The target is a trafficking protein particle complex subunit from Streblomastix strix.

Target sequence: MVGLSSLWIISSSGSLIYKKDFGKVPPLSETDVLIIGSIFFSQHIISKRWSPVPNSTSGFETIETDEFRVQCLLTPTDITFFIVADLDAKNLQLILQKVYEHYSDYVNKNPFYIPGQPIKCPMFDQKIALLQ

Starting antibody Fv, numbered sequentially along each chain: VH: EVQLQESGPSLVKPSQTLSLTCSVTGDSVTRSISSWIRKFPGNKLEYMGYIFSKEFLYYHPSLKSRISITRDTSKNQYYLQLNSVTTEDTATYYCASKGSEVWGAGTTVTVSS VL: DIVLTQSPATLSVTPGDSVSLSCRASQSVRRMLHWYQQKSHESPRLLIKYATELVSGIPSRFSGSGSGTDFTLSINSVETEDFGMYFCQQLGGPPLTFGGGTKLEIK

Computed backbone of the complex, before any changes:
């Protein structure tokens, strides 16, 4: 059981461009996610993103609450990915890496996609739906 | 629907501790960022801080030495504690959730001798 | 800290007028800016998310524009219920900050 609740993608301009609900009622509102993202973004702007130093170069961070876990990824192009999942969910960093690969393959390489707009890419949706 | 209600004293003496409670209904305090915001008499708003989890919280730098935001998940409440208040802490205090999309009604606190 | 400067501080208008309220950030906040309305004796109400997104249930006479450092809230044909305070808030970086507000009042 993977235990995913929701996936959120925030563009470099700060707009919500994708949301996928895997559960009944996802925790966190869009604005909650954006506040977490802005703090995460501010903390990582100065940090060693893309540094050759082990354990710090990719912009990953995990936040754990009493009820759920949030895995965050900030990319070099300032796109922010969040997965919200159960406390016992495993491999969230690997799952986010897969999401980023799907984004690169099916959204960035889509000649009809306009960056900053909501993602409307059926193959991407299919790949995200398979993460469960 | 989410509703928030502040409670606590309306008058606090200088050097005392201001303690406020936010009671939340319609959702769990564990499912969103729980914040405190205050509005000073001149209509200036200050985002005081928030709690998301025991290990993920934020305090405004000017308040960091004297503010504490905590929660009790079994009561579905969260709290503001502001130590060593002065008359400059006189304000209307709001609790807010869902990243400031939902606000309580506010409670006015006067700090005076 | 990211400073948000709102202008004008007070705007006196007659119902039916169209108005624009300004919010300028001291550094880029991208699109991470919200607009709130606060009427007398009420709590703030979110009008616009992320600079331009009208919140469900808010009248279409409200609109937002801008990105980066310069943002505008527009009210097309002000109604009597629109009088009150308007605040911008940035979510682009901590500390999260608000503008000083614009008071929209009846002429």
């Amino acid at each position: 059981m993977v235990g995913l609740s929701s996936l959120w993608i925030i563009s470099s301009s700060g707009s919500l461009i994708y949301k996928k609900d895997f559960g009944k009622v996802p925790p966190l509102s869009e604005t909650d996610v954006l506040i977490i993202g802005s703090i995460f973004f501010s903390q990582h702007i100065i940090s060693k993103r893309w540094s050759p130093v082990p354990n710090s170069t990719s912009g990953f961070e995990t936040i754990e609450t009493d009820e759920f876990r949030v895995q965050c990824l900030l990319t070099p192009t300032d796109i922010t990915f969040f997965i919200v999942a159960d406390l016992d969910a495993k491999n969230l960093q690997l799952i986010l890496q897969k999401v980023y690969e799907h984004y690169s393959d099916y959204v960035n390489k889509n000649p009809f996609y306009i960056p900053g707009q909501p993602i409307k890419c059926p193959m991407f949706d299919q790949k995200i739906a398979l993460l469960q | 629907e989410v509703q928030l209600q502040e409670s606590g004293p309306s008058l606090v003496k200088p050097s005392q501790t201001l303690s406020l409670t936010c009671s939340v209904t319609g959702d769990s305090v564990t499912r969103s960022i729980s914040s405190w915001i205050r509005k000073f008499p001149g209509n200036k708003l200050e985002y005081m801080g928030y709690i998301f989890s025991k290990e993920f919280l934020y305090y405004h730098p000017s308040l960091k030495s004297r503010i504490s935001i905590t929660r009790d998940t079994s009561k579905n409440q969260y709290y503001l504690q502001l130590n060593s208040v002065t008359t400059e802490d006189t304000a209307t205090y709001y609790c807010a959730s869902k990243g400031s999309e939902v606000w309580g009604a506010g409670t006015t606190v006067t700090v005076s001798s | 800290d990211i400073v948000l400067t709102q202008s004008p501080a007070t705007l006196s208008v007659t119902p039916g007028d169209s108005v624009s309220l300004s919010c300028r950030a001291s550094q880029s906040v991208r699109r991470m800016l919200h607009w709130y309305q606060q009427k007398s004796h009420e709590s703030p109400r979110l009008l616009i998310k992320y600079a331009t997104e009208l919140v469900s249930g808010i009248p279409s006479r409200f609109s937002g524009s801008g990105s980066g450092t310069d943002f505008t809230l527009s009210i097309n044909s002000v109604e009597t219920e629109d009088f009150g305070m308007y605040f911008c808030q940035q979510l682009g970086g901590p500390p999260l900050t608000f503008g000083g507000g614009t008071k929209l009042e009846i002429k």

Every structure and binding outcome here is a computed prediction, and nothing has been measured.

What is the predicted verdict on heavy T30I, heavy S53Y and light R30Y together: tighter, looser or the same?

Result: Much looser. In the starting design, these CDR residues hydrogen-bond to the target: heavy T30 to E67, heavy S53 to the E64 backbone, and light R30 to the S12 backbone. The variant has no reliable pose. Trading polar anchors for greasy side chains may be the trouble, but no one substitution can be blamed.

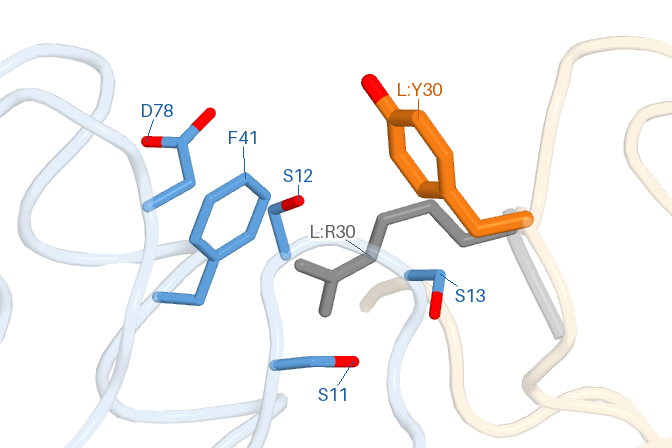
Light R30Y, overlaid on the earlier pose near target S12, S13 and F41, with the old side chain gray, the new one orange and the target blue. Here and below, any dashes link polar atoms that lie close in one sampled model; only those that persist from model to model count as bonds in the text.

Is predicted binding lower or higher after heavy S53N alone?

Result: Lower. Serine in CDR-H2 rests against target T65 while bonding to the E64 backbone, and with asparagine the pose becomes uncertain. The spot may suit only a small polar group. The starting design remains the incumbent.

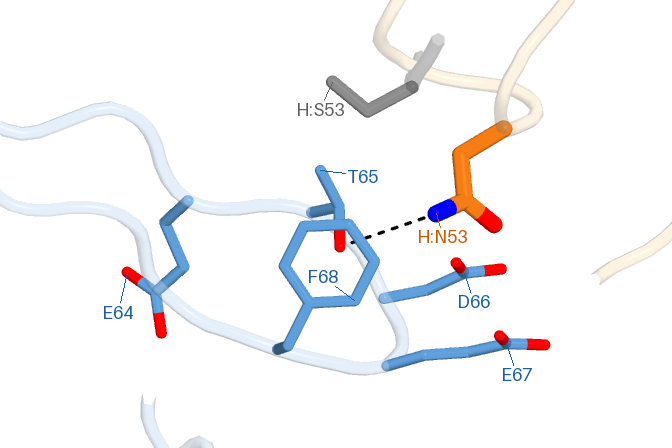
Heavy S53N beside target E64, T65 and D66.

Should heavy F52L bind less or more avidly than the incumbent?

Result: Far more avidly, by prediction. The CDR-H2 phenylalanine touches target L28, I36, I63, T65 and F68, while leucine keeps only T65. Light Y50 also loses a hydrogen bond to target T31. These losses don't explain the gain, though the rigid ring may have crowded the hydrophobic patch. This design becomes the incumbent.

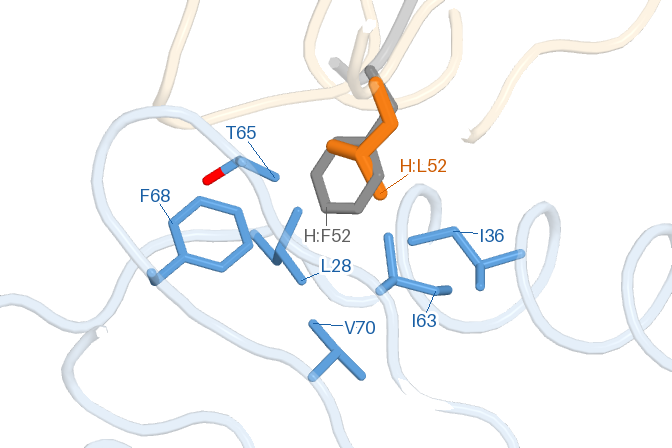
Heavy F52L among target L28, I36, I63, T65 and F68.

What would you anticipate from light L96I?

Result: Essentially no change in predicted binding. Both isomers pack from CDR-L3 against I35 on a target helix, which seems indifferent to where the side chain branches. Leucine stays.

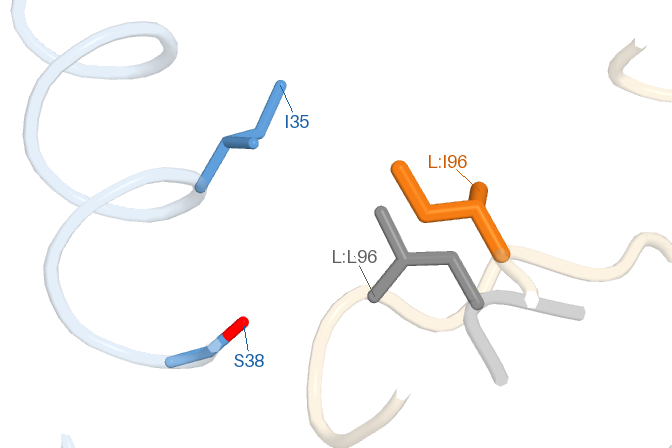
Light L96I near target I35 and S38.

Does a design with heavy R31L and heavy L52R bind more tightly?

Result: No, it is predicted to bind much less tightly. In the incumbent, heavy R31 in CDR-H1 lies on target P27 and bonds to the V25 and L28 backbones, while heavy L52 meets T65. The variant cannot be placed with confidence. Removing a hydrogen-bond donor and putting a charge by a hydrophobic patch could each hurt, and neither is kept.

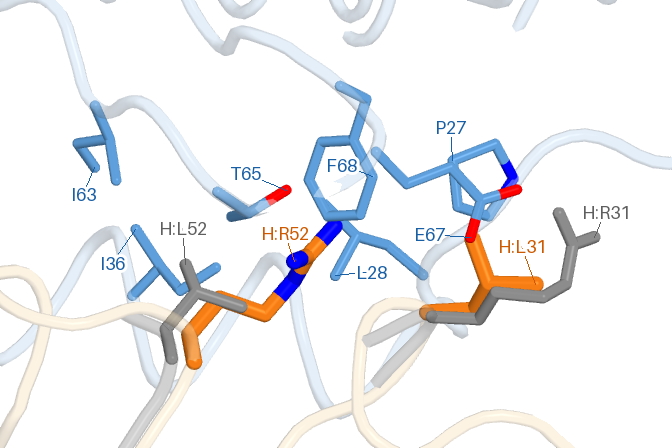
Heavy R31L and L52R, overlaid on the earlier pose near target P27, L28, I36 and T65.

After light R31A, how well does the antibody bind?

Result: Probably about as well as before. This CDR-L1 arginine hydrogen-bonds to target S15, whereas alanine makes a backbone-to-backbone bond with S13. Main-chain contact appears to be enough here, but the incumbent stands.

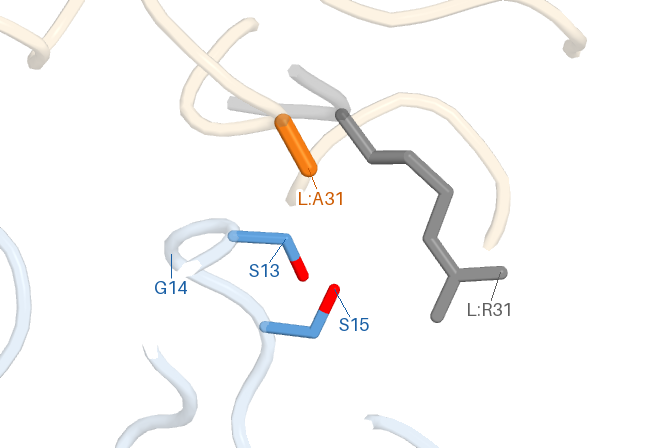
Light R31A beside target S13, G14 and S15.

Tighter, looser or the same: what is the prediction for heavy Y58N?

Result: Tighter. The CDR-H2 tyrosine leans on target I39, but asparagine makes no lasting contact, and heavy I33 loses touch with target I36. The contacts offer no clear reason for the improvement. Heavy N58 is carried forward.

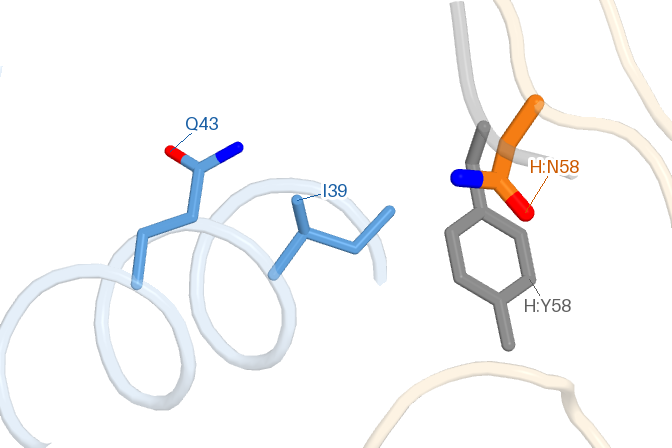
Heavy Y58N near target I39 and Q43.

Does heavy K98S lower or raise predicted binding?

Result: It lowers it. Lysine in CDR-H3 packs against target S29 and bonds to it through the main chain. Serine keeps the bond but loses the packing, apparently with nothing to compensate in this design. Lysine stays.

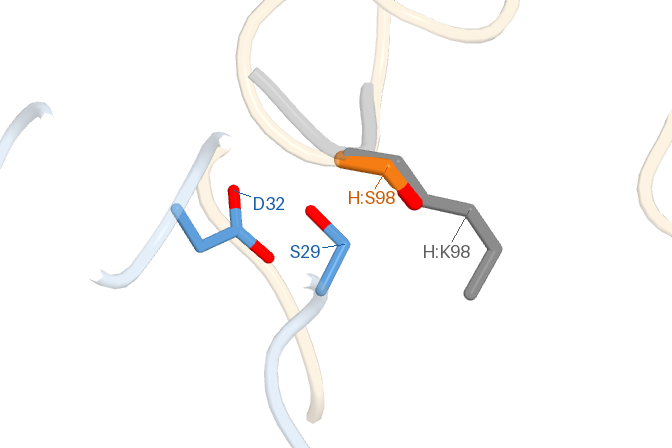
Heavy K98S near target S29 and D32.

Would heavy R31K with light R30Y bind less or more avidly than the incumbent?

Result: Far less avidly, according to the prediction. Heavy K31 still touches target P27 but loses arginine's bonds to the V25, P26 and L28 backbones. Light Y30 keeps S13 but gives up the S12 backbone bond and the packing on S12 and F41. Arginine's flat, multi-donor tip may matter at either site or both. The pair is dropped.

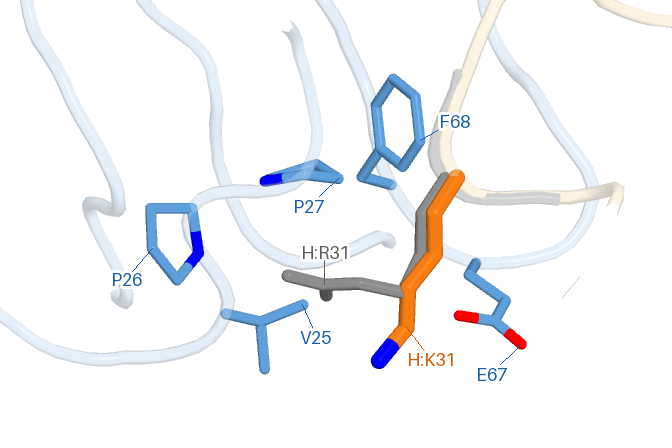
Heavy R31K beside target V25, P26 and P27.

What do you expect from heavy R31S by itself?

Result: A decline in predicted binding. Serine also retains only target P27, and heavy K98 and E101 lose hydrogen bonds to target S29 and the T31 backbone. Light Y50 gains bonds to T31, evidently too little to make up for it. This single substitution supports keeping heavy R31.

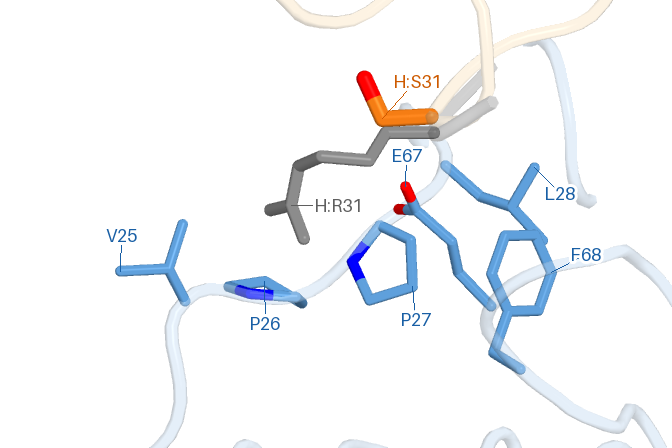
Heavy R31S near target V25, P26, P27 and L28.

Does light G93I bind more tightly than the incumbent?

Result: No, about as tightly in the model. This CDR-L3 glycine only grazes target S38 and S42, and isoleucine just brushes S42. The extra bulk seems to find little to grip, so it is not adopted.

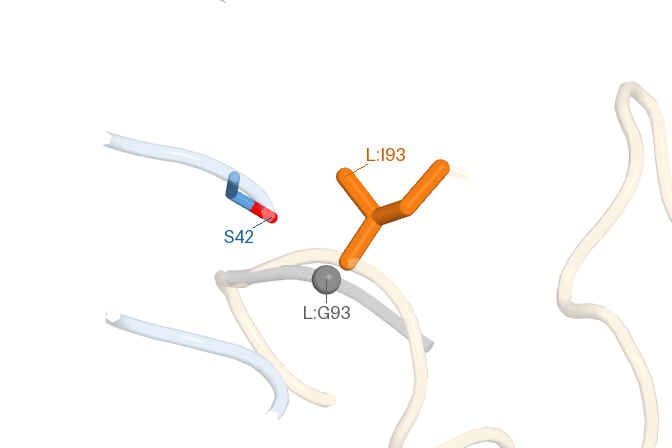
Light G93I beside target S42.

How well does the antibody bind after light L96M?

Result: Probably about as well as before. Methionine packs on target I35 just as leucine does. Elsewhere, light Y50 gains bonds to target T31 while heavy Y50, L52 and E101 each lose a contact. Similarly sized hydrophobic chains look interchangeable here, and the incumbent is unchanged.

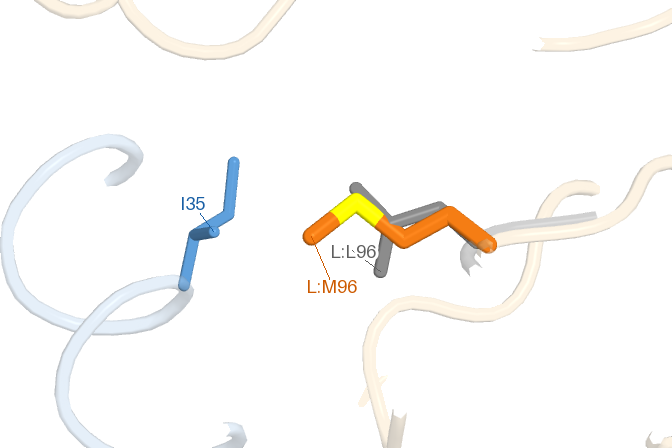
Light L96M next to target I35.

What is the computed verdict on light P94H: tighter, looser or the same?

Result: About the same. Proline in CDR-L3 sits against target I39 and S42. Histidine keeps I39 and swaps the S42 contact for a hydrogen bond to S38, apparently an even trade. Proline remains.

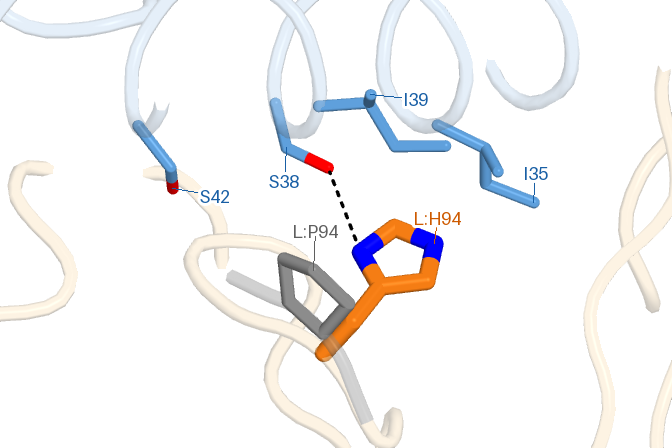
Light P94H near target S38, I39 and S42.

Is predicted binding lower or higher with heavy K98S and light L96F together?

Result: Higher. Light F96 spans target I35 and I39, where leucine reaches only I35. Heavy S98 trades lysine's S29 contacts for a hydrogen bond to target D32. Light G92 gains a backbone bond to target S38, although heavy R31 loses its bonds to V25 and L28.

Since K98S alone weakens predicted binding on the same incumbent, the phenylalanine makes the difference between the two designs, perhaps by covering more of the helix. Whether it needs the serine is untested. Both are carried forward.

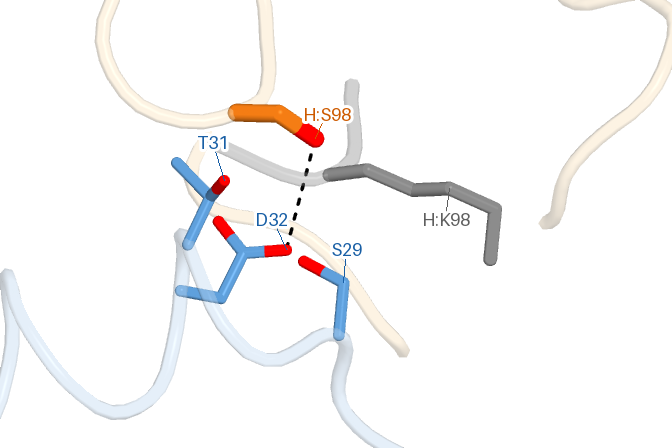
Heavy K98S near target S29, T31 and D32.

Should heavy S34W, heavy E55K and light G93S together bind less or more avidly than the incumbent?

Result: More avidly, by prediction. Heavy positions 34 in CDR-H1 and 55 in CDR-H2 have no stable target contact before or after, and light S93 only skims target S42. Heavy S32 gains a hydrogen bond to target D32, while heavy F56 loses its I36 contact and light R31 its S15 bond. The effect may be indirect, through loop shape or charge, and cannot be assigned to one substitution. All three are kept.

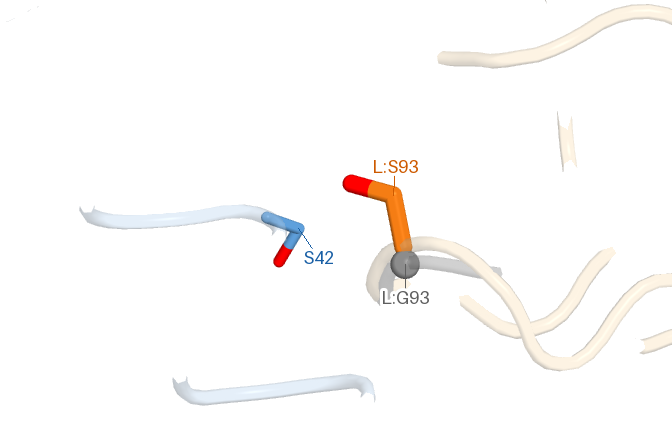
Light G93S beside target S42.

That design is the best overall, with a confidently modelled interface and far better predicted binding than the start. It carries heavy S34W, F52L, E55K, Y58N and K98S, plus light G93S and L96F.

Final sequence: VH: EVQLQESGPSLVKPSQTLSLTCSVTGDSVTRSIWSWIRKFPGNKLEYMGYILSKKFLNYHPSLKSRISITRDTSKNQYYLQLNSVTTEDTATYYCASSGSEVWGAGTTVTVSS VL: DIVLTQSPATLSVTPGDSVSLSCRASQSVRRMLHWYQQKSHESPRLLIKYATELVSGIPSRFSGSGSGTDFTLSINSVETEDFGMYFCQQLGSPPFTFGGGTKLEIK

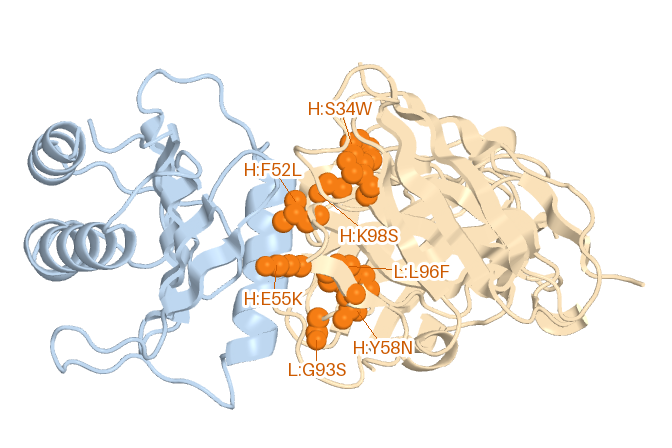
The final complex, with the target pale blue, the antibody pale orange and side chains that differ from the start as orange spheres.

So what does this target want? The predictions favor hydrophobic cover for its helical L34, I35, I36 and I39, supplied by heavy I33, Y50, L52 and F56 and light M32, Y50, L91, P94 and F96. Size depends on the position: leucine beats phenylalanine at heavy 52 and asparagine beats tyrosine at heavy 58, while light 96 does best with phenylalanine, at least alongside heavy S98.

Around that core, the favored design places polar partners. Heavy S32, S98 and the I33 backbone bond to target D32, and heavy E101 to T31. Heavy T30, R31 and framework R71 engage the target's acidic D66 and E67. Heavy S53 and light R30 hold the target backbone at E64 and S12, while the light L91 and G92 backbones meet S38. Many of these residues are never varied alone, so their importance is inferred from the model.

The predictions argue against enlarging heavy S53 or replacing heavy R31. Light R30Y and heavy L52R are also suspect, though they appear only in combinations. Light 31, 93 and 94 tolerate the single substitutions tried, with no predicted gain.